Changing a minibinder against a cyanobacterial ferredoxin domain

The target is a (2Fe-2S) ferredoxin domain-containing protein from Cyanophyceae.

Target sequence: MMENSQVKRLLLVCQSRTCRKQGSAKVLANFQKFDMPNITIKKSGCLGKCGNGPMILVLPEEVWYSHVELQNISVIMEKHLLD

Starting minibinder: PPPSPGEEAAMEAEARADVRANIDVFRTMIEMAREQGHGDVYYRTARRLHRIDRRFFRRFSSREMRRLERESRRLMRILRRLNREWLAAQAAAQ

Folding the sequences together gives this model.
């Protein structure tokens, strides 16, 4: 390939009240430590039925992660960086 | 039991914060759609979602919100389908 054909992804970290009570602010801050050209990390409002947070959504593939803790972050990034 | 005035104000503030964050998300999706070469239908759908969220932010009427919420869900289903189609096209081009 003579041009960059990698799919660019949007990773959303829910910052609704419910998710923030479950630690989503620290999860967002830790995702934001990654500087990857093909993944944009953003906070979002409620992404759906809350209670299973911290919730993460990766687009365009529409991959959901629930109950995300700090030890999960590098594994999630690795999955979407290498795939 | 109905929420107290203080509880209702807190619920409204949280709803507004959620909408504010989603306005930024849809703006980002529009920008990324231009960069990645998504089709016109995707671009127009994302722009409509962005406009719906801006109406929510400016107005917090339960009746209007229910109508806009239904339209938002319909548009989200369209975007999900277009995402899958776009990804399939990218894989086939490799």
């Amino acid at each position: 390939m003579m041009e960059n054909s990698q799919v660019k992804r949007l990773l959303l970290v829910c910052q609704s009240r419910t998710c923030r009570k479950q630690g989503s602010a620290k999860v967002l801050a830790n995702f934001q430590k990654f500087d990857m050209p093909n993944i944009t990390i953003k906070k979002s409002g409620c992404l759906g039925k809350c209670g299973n947070g911290p919730m993460i959504l990766v687009l365009p593939e529409e991959v959901w992660y629930s109950h995300v803790e700090l030890q999960n972050i590098s594994v999630i990034m690795e999955k979407h960086l290498l795939d | 039991p109905p929420p107290s005035p203080g509880e209702e104000a807190a619920m409204e503030a949280e709803a507004r914060a959620d909408v504010r964050a989603n306005i930024d998300v849809f703006r980002t999706m529009i920008e990324m759609a231009r960069e990645q070469g998504h089709g016109d239908v995707y671009y127009r759908t994302a722009r409509r979602l962005h406009r719906i969220d801006r109406r929510f932010f400016r107005r917090f009427s339960s009746r209007e919100m229910r109508r806009l919420e239904r339209e938002s869900r319909r548009l989200m289903r369209i975007l999900r389908r277009l995402n899958r189609e776009w990804l399939a096209a990218q894989a086939a081009a490799q």

Every structure and outcome here is a computer prediction, and none has been measured in the lab.

What do V25→S and N83→M do to affinity for the target?

Prediction: They lower it relative to the starting design, which remains the template, the best design so far and the base for the next variant. In the binder's first helix, V25 rests against the target's L12 and S44, while the smaller, polar serine only grazes that surface. In the third helix, M83 keeps the asparagine's contact with target P60 and adds L59. Poorer cover for L12 may be the cost, though the binder's D24 also loses its salt bridge to target K42.

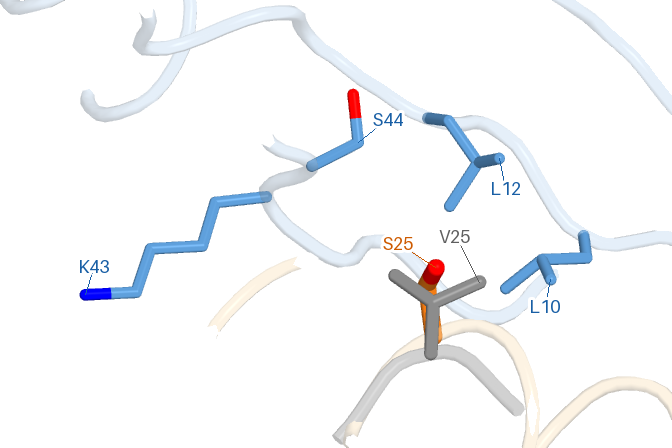
V25→S beside target L10, L12, K43 and S44, with the old side chain gray, the new one orange and target residues blue. The close-ups each come from a single predicted structure, whose polar contacts are dashed; the text follows the consensus of the predictions, so the two can differ.

Is V25→T with E35→D an upgrade?

Prediction: No, a downgrade. Threonine, shaped like valine, still meets target L12 and adds a hydrogen bond to the backbone of K43. Further along the first helix, however, E35 forms a salt bridge with target K8, and the shorter aspartate does not. The binder's M32 and Q36 also stop leaning on K8, so that end of the interface seems to loosen.

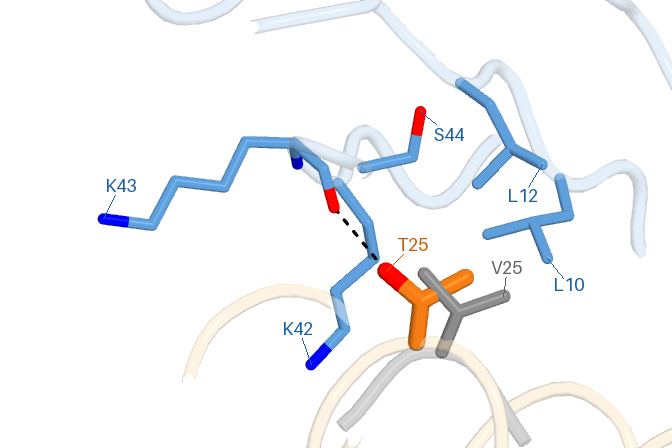
V25→T with target L10, L12, K42, K43 and S44.

Does E14→Q with M29→L improve binding?

Prediction: No, it makes binding worse. Early in the first helix, E14 lies against target R17 and pairs with R20. Neutral glutamine trades this for a hydrogen bond to the backbone of target Q15. Mid-helix, L29 keeps methionine's contact with target L59 and adds L10, but the binder shifts and loses some hold on V7 and K8. The missing charge pair is one plausible cause.

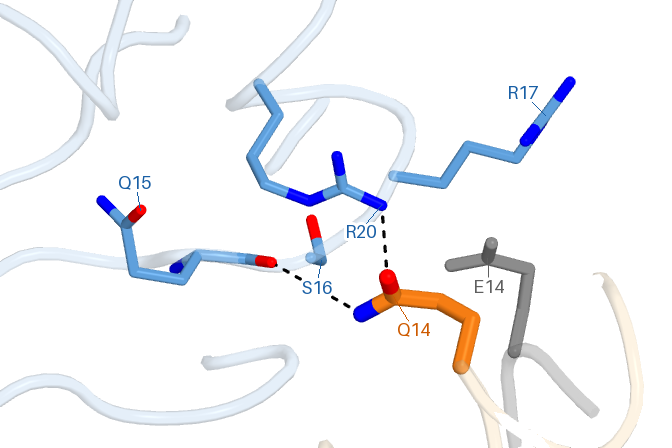
E14→Q near target Q15, S16, R17 and R20.

How do E35→D and Q36→M affect affinity?

Prediction: They lower it. Both template residues hold target K8, E35 by its charge and Q36 by lying against it and hydrogen bonding to its backbone. Neither replacement keeps a steady contact with the target. Aspartate probably falls short, and methionine has no amide to make the hydrogen bond.

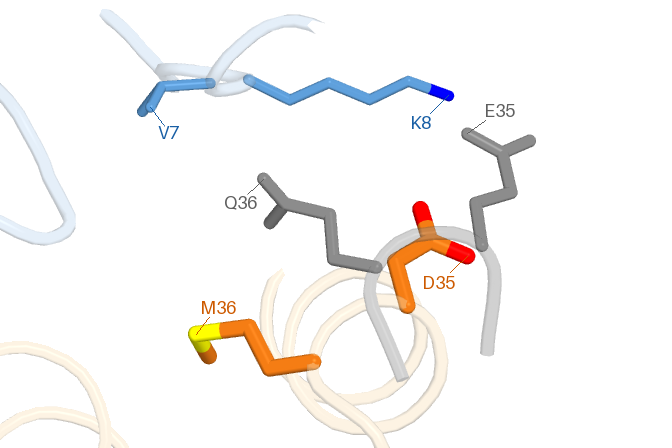
Q36→M and E35→D beside target V7 and K8.

Is D18→Y with M32→L an upgrade?

Prediction: No, a downgrade. In the first helix, Y18 keeps the aspartate's contact with G45, in a target loop, and extends to C46. But where M32 spreads across target K8, R9 and L10, the shorter, branched leucine only brushes K8 and L10, and the binder shifts. This patch may need more reach than leucine offers.

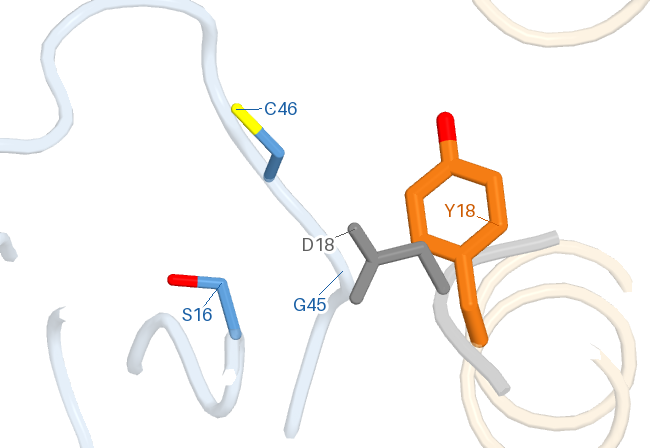
D18→Y near target S16, G45 and C46.

Does E14→K with Q36→E improve binding?

Prediction: No, it makes binding far worse. No reliable bound arrangement emerges, so the new contacts are unknown. Lysine would face target R17 and R20 with a like charge, and glutamate lacks the amide with which Q36 can donate a hydrogen bond to the target's K8 backbone. Either could contribute.

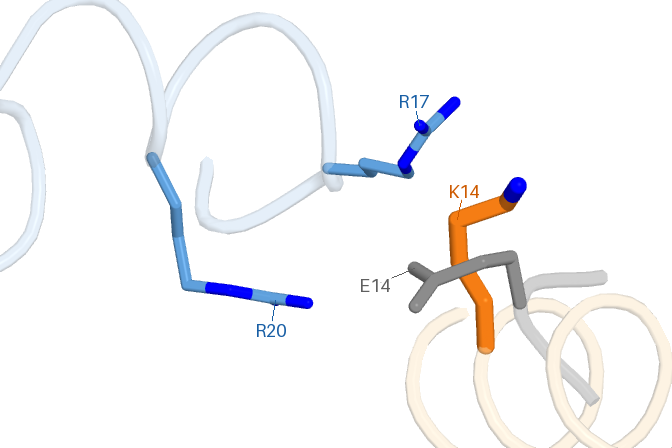
E14→K with target R17 and R20.

What do N22→E and M32→R do to affinity?

Prediction: They lower it sharply, and the binder finds no convincing position. In the template's first helix, N22 hydrogen bonds to the backbone of target G45, a bond glutamate may be too long to copy. Arginine at 32 would bring positive charge to the target's K8 and R9, and a very polar tip to its greasy L10.

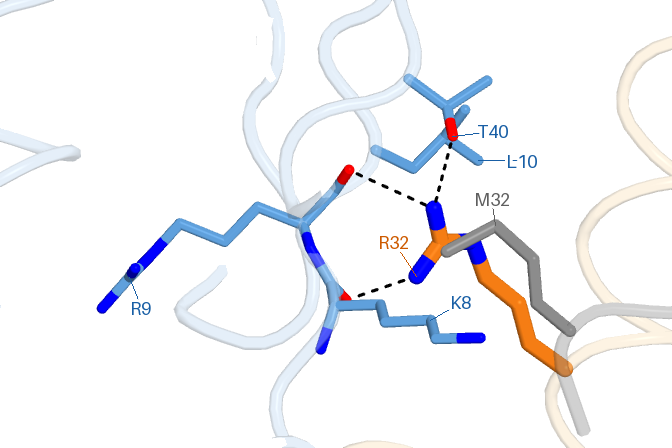
M32→R beside target K8, R9, L10 and T40.

Is V25→K with M29→K an upgrade?

Prediction: No, a large downgrade, with no dependable model of the complex. V25 and M29 cover the target's L12 and L59, leucines on its strands. Lysines here would have to bury their charges against nonpolar surface, which probably explains the loss.

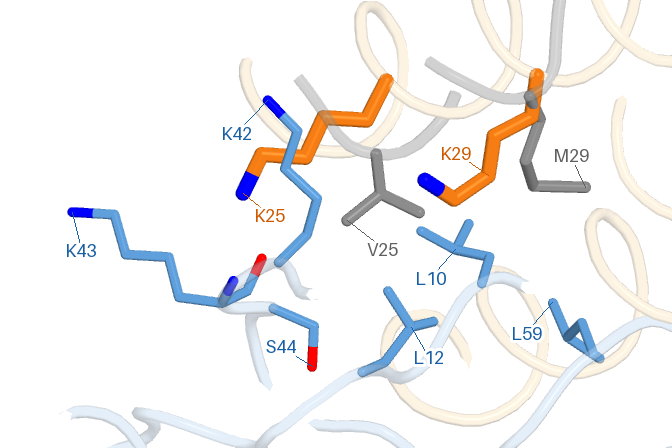
V25→K and M29→K laid onto the template's pose, with target L10, L12, K42, K43, S44 and L59.

Does A21→S with Q36→N improve binding?

Prediction: No, it makes binding worse. In the first helix, S21 sits against target S44 just as alanine does, and N36 keeps both the backbone hydrogen bond and the contact with target K8. The binder's E35 loses its salt bridge to K8, but otherwise the contacts say little about the drop.

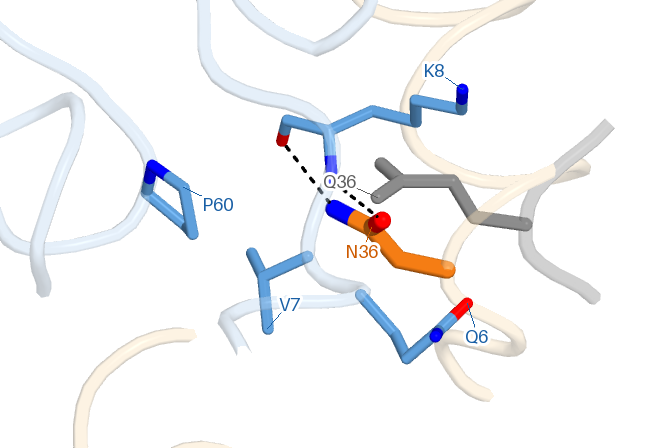
Q36→N among target Q6, V7, K8 and P60.

What happens to affinity with E14→D and M32→F?

Prediction: It stays about the same, and the template is kept. D14 preserves the negative charge and forms salt bridges with both target R17 and R20. F32 covers target K8 and L10, though it misses the R9 that methionine reaches. Both changes may be tolerated, or a gain from one may hide a loss from the other.

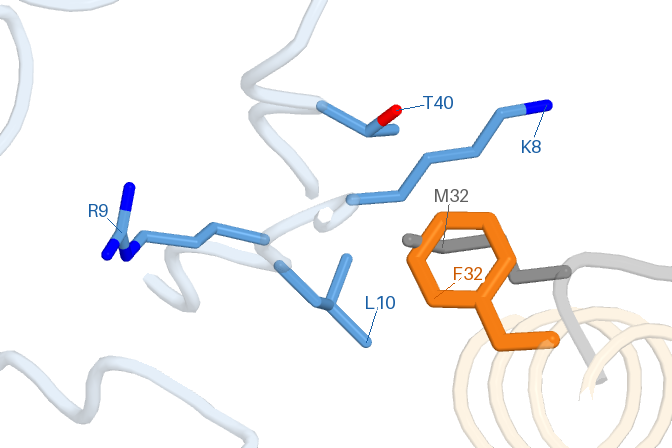
M32→F with target K8, R9, L10 and T40.

Is D18→F with N83→L an upgrade?

Prediction: No, a downgrade. F18 meets target G45 as aspartate does, and L83 adds target L59 to the existing contact with P60. The binder's Q36 no longer lies against target K8. The contacts give no clear reason for the decline, but extra hydrophobic bulk at these two sites brings no net benefit.

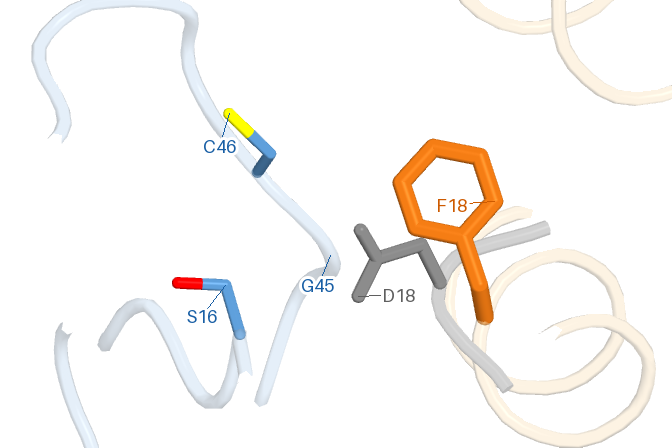
D18→F near target S16, G45 and C46.

Does Q36→K with R80→N improve binding?

Prediction: No, it makes binding far worse. K36 leaves target K8 for a hydrogen bond to the backbone of P60. In the third helix, R80's salt bridge with target E62 gives way to a hydrogen bond from asparagine to W64. The binder shifts, and its E35 also loses target K8. Giving up several anchors together probably outweighs the new bonds.

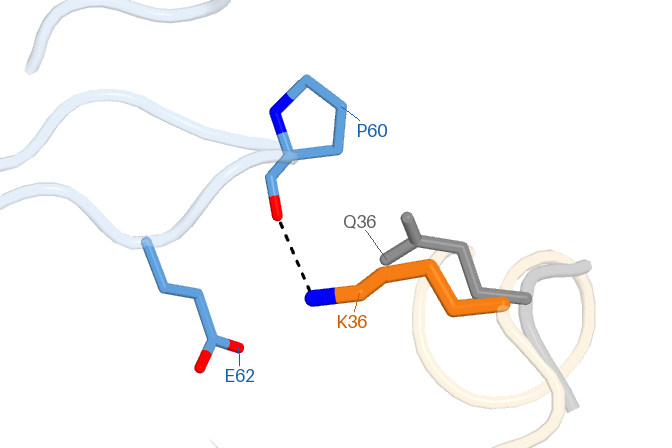
Q36→K near target P60 and E62, with the old binder laid onto the new pose.

What do Q36→F and N83→G do to affinity?

Prediction: They lower it. Phenylalanine cannot make glutamine's hydrogen bond to the target's K8 backbone and finds no lasting contact of its own. Glycine at 83 only skims target P60, where asparagine rests against it, and may also weaken the third helix.

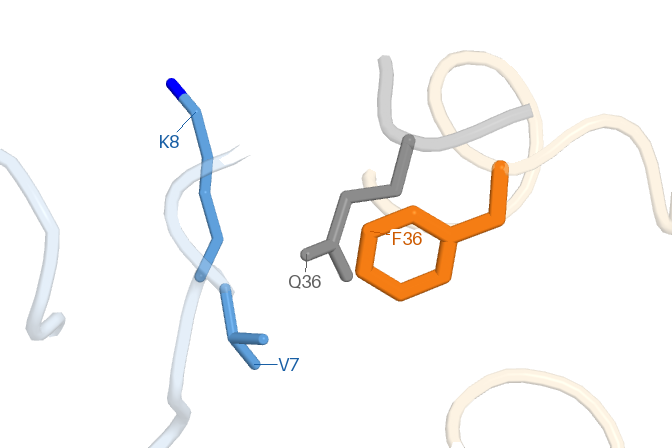
Q36→F beside target V7 and K8.

Is D18→N with S61→D an upgrade?

Prediction: No, a downgrade. N18 keeps the contact with target G45, and position 61, in a binder loop, has no regular contact with the target as either residue. The contacts do not explain this result, although every variant that replaces D18 has fared worse.

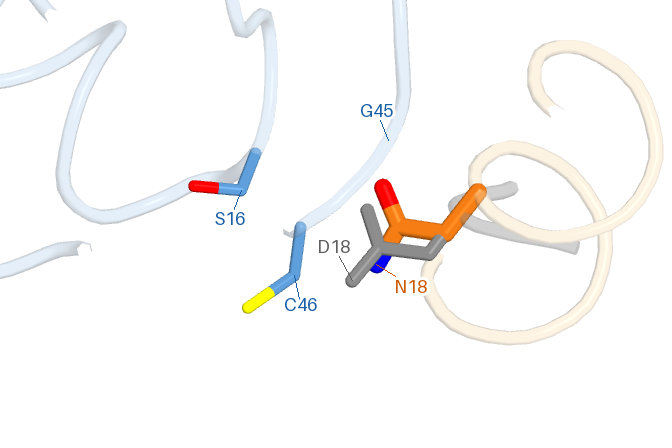
D18→N with target S16, G45 and C46.

Does A17→R with M29→I improve binding?

Prediction: Yes, and this variant becomes the template. I29 moves from methionine's partner, target L59, to L10, setting a compact hydrophobic side chain against a leucine. In the first helix, A17 has no steady contact, whereas the new arginine lies against target R20 despite their like charges. The binder's E35 loses its bridge to target K8. Better packing could explain the gain, but neither change is tested alone.

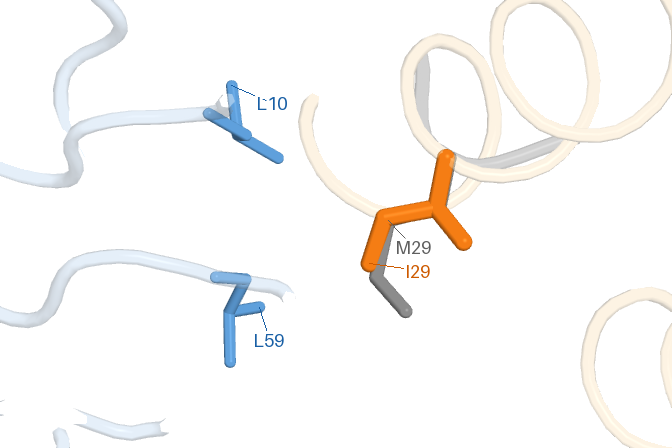
M29→I with target L10 and L59.

How do M32→F and N83→Y affect affinity?

Prediction: They raise it greatly, and both join R17 and I29 in the new template. The ring of F32 spans target K8, R9 and L10, as methionine does, while Y83 gives up asparagine's contact with P60 and makes no other. The binder shifts: its A21 meets target K43, D24 settles against K42 and E35 regains K8, while R80 leaves E62. Since M32→F appeared earlier in a neutral variant, the gain may depend on Y83 or on the changes already in place.

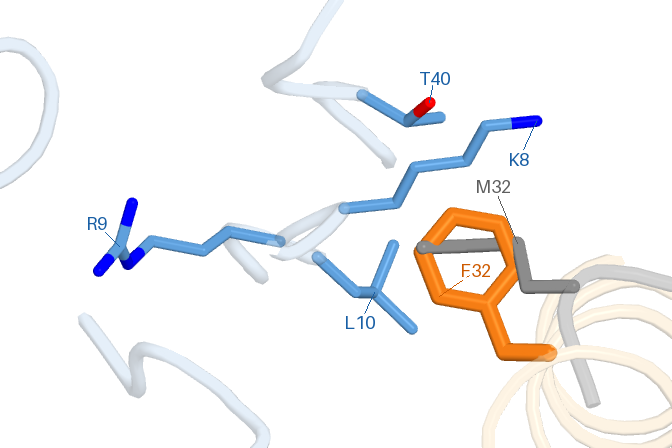
M32→F against target K8, R9, L10 and T40.

Is N22→D with Y42→N an upgrade?

Prediction: No, more of a sidegrade, so the template stands. D22, about the size of asparagine, keeps the hydrogen bond to the backbone of target G45. In the binder's second helix, Y42 rests on target L59, and the smaller asparagine loses that contact. It may be dispensable, unless D22 makes up for it.

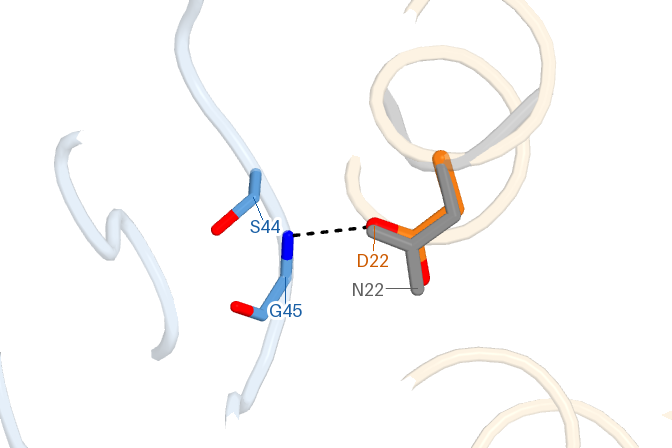
N22→D beside target S44 and G45.

Does I29→L with L49→F improve binding?

Prediction: No, it makes binding far worse. Isoleucine sits firmly on target L10, but leucine makes only glancing contact with L10 and L59. In the second helix, F49 keeps leucine's contact with target L47 and reaches L12, yet the binder's H38, Y42 and R48 lose their packing against target P60, L59 and L47. The larger ring may wedge that helix away, or L29 may fit poorly.

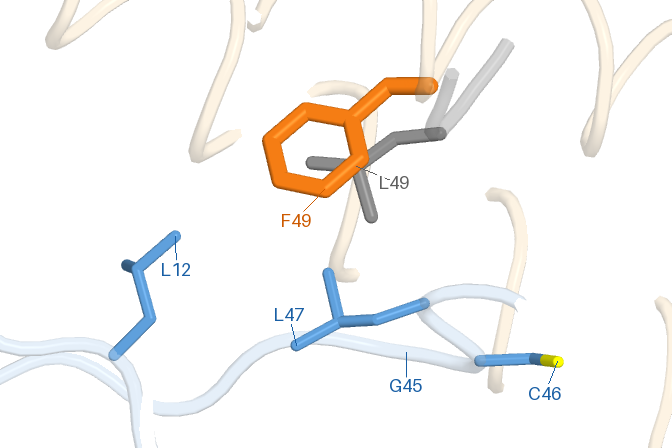
L49→F among target L12, G45, C46 and L47.

The best design overall carries A17→R, M29→I, M32→F and N83→Y. It is predicted to bind far better than the starting design, with a confidently modelled interface.

Final sequence: PPPSPGEEAAMEAEARRDVRANIDVFRTIIEFAREQGHGDVYYRTARRLHRIDRRFFRRFSSREMRRLERESRRLMRILRRLYREWLAAQAAAQ

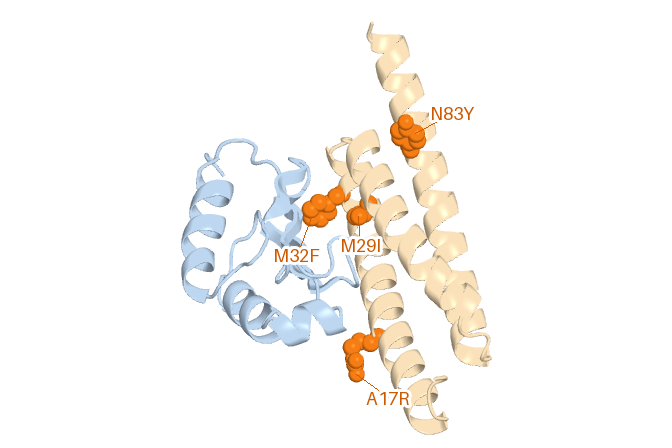
The final complex, with the target pale blue, the binder pale orange and side chains that differ from the start as orange spheres.

So what does this target want? Changes always came in pairs, so the case for any single residue is an inference. The predictions favor a first helix with a nonpolar center laid across the target's strands: V25 on L12, I29 on L10, and a long or broad side chain at 32, phenylalanine in the best design, over K8, R9 and L10. Variants with polar residues at 25, positive charges at any of these positions, or leucine at 29 or 32 all fare worse.

Around that center, the predictions favor acids facing the target's basic residues: glutamate or aspartate at binder position 14 for R20, D24 for K42, and the longer glutamate at 35 for K8. Backbone hydrogen bonds come from glutamine at 36 to target K8 and from asparagine or aspartate at 22 to target G45. D18, A21 and especially Q36 are best left alone, since no variant replacing them matches its template.

In the final model, the second helix supplies the rest of the interface, and the third no longer makes steady contact. The binder's V41, Y42 and T45 cover target P60 and L59, R44 pairs with E62, and R48, L49 and I52 meet L47 and C46. The predictions favor keeping leucine at 49 over a bulkier ring, and keeping the four carried changes together.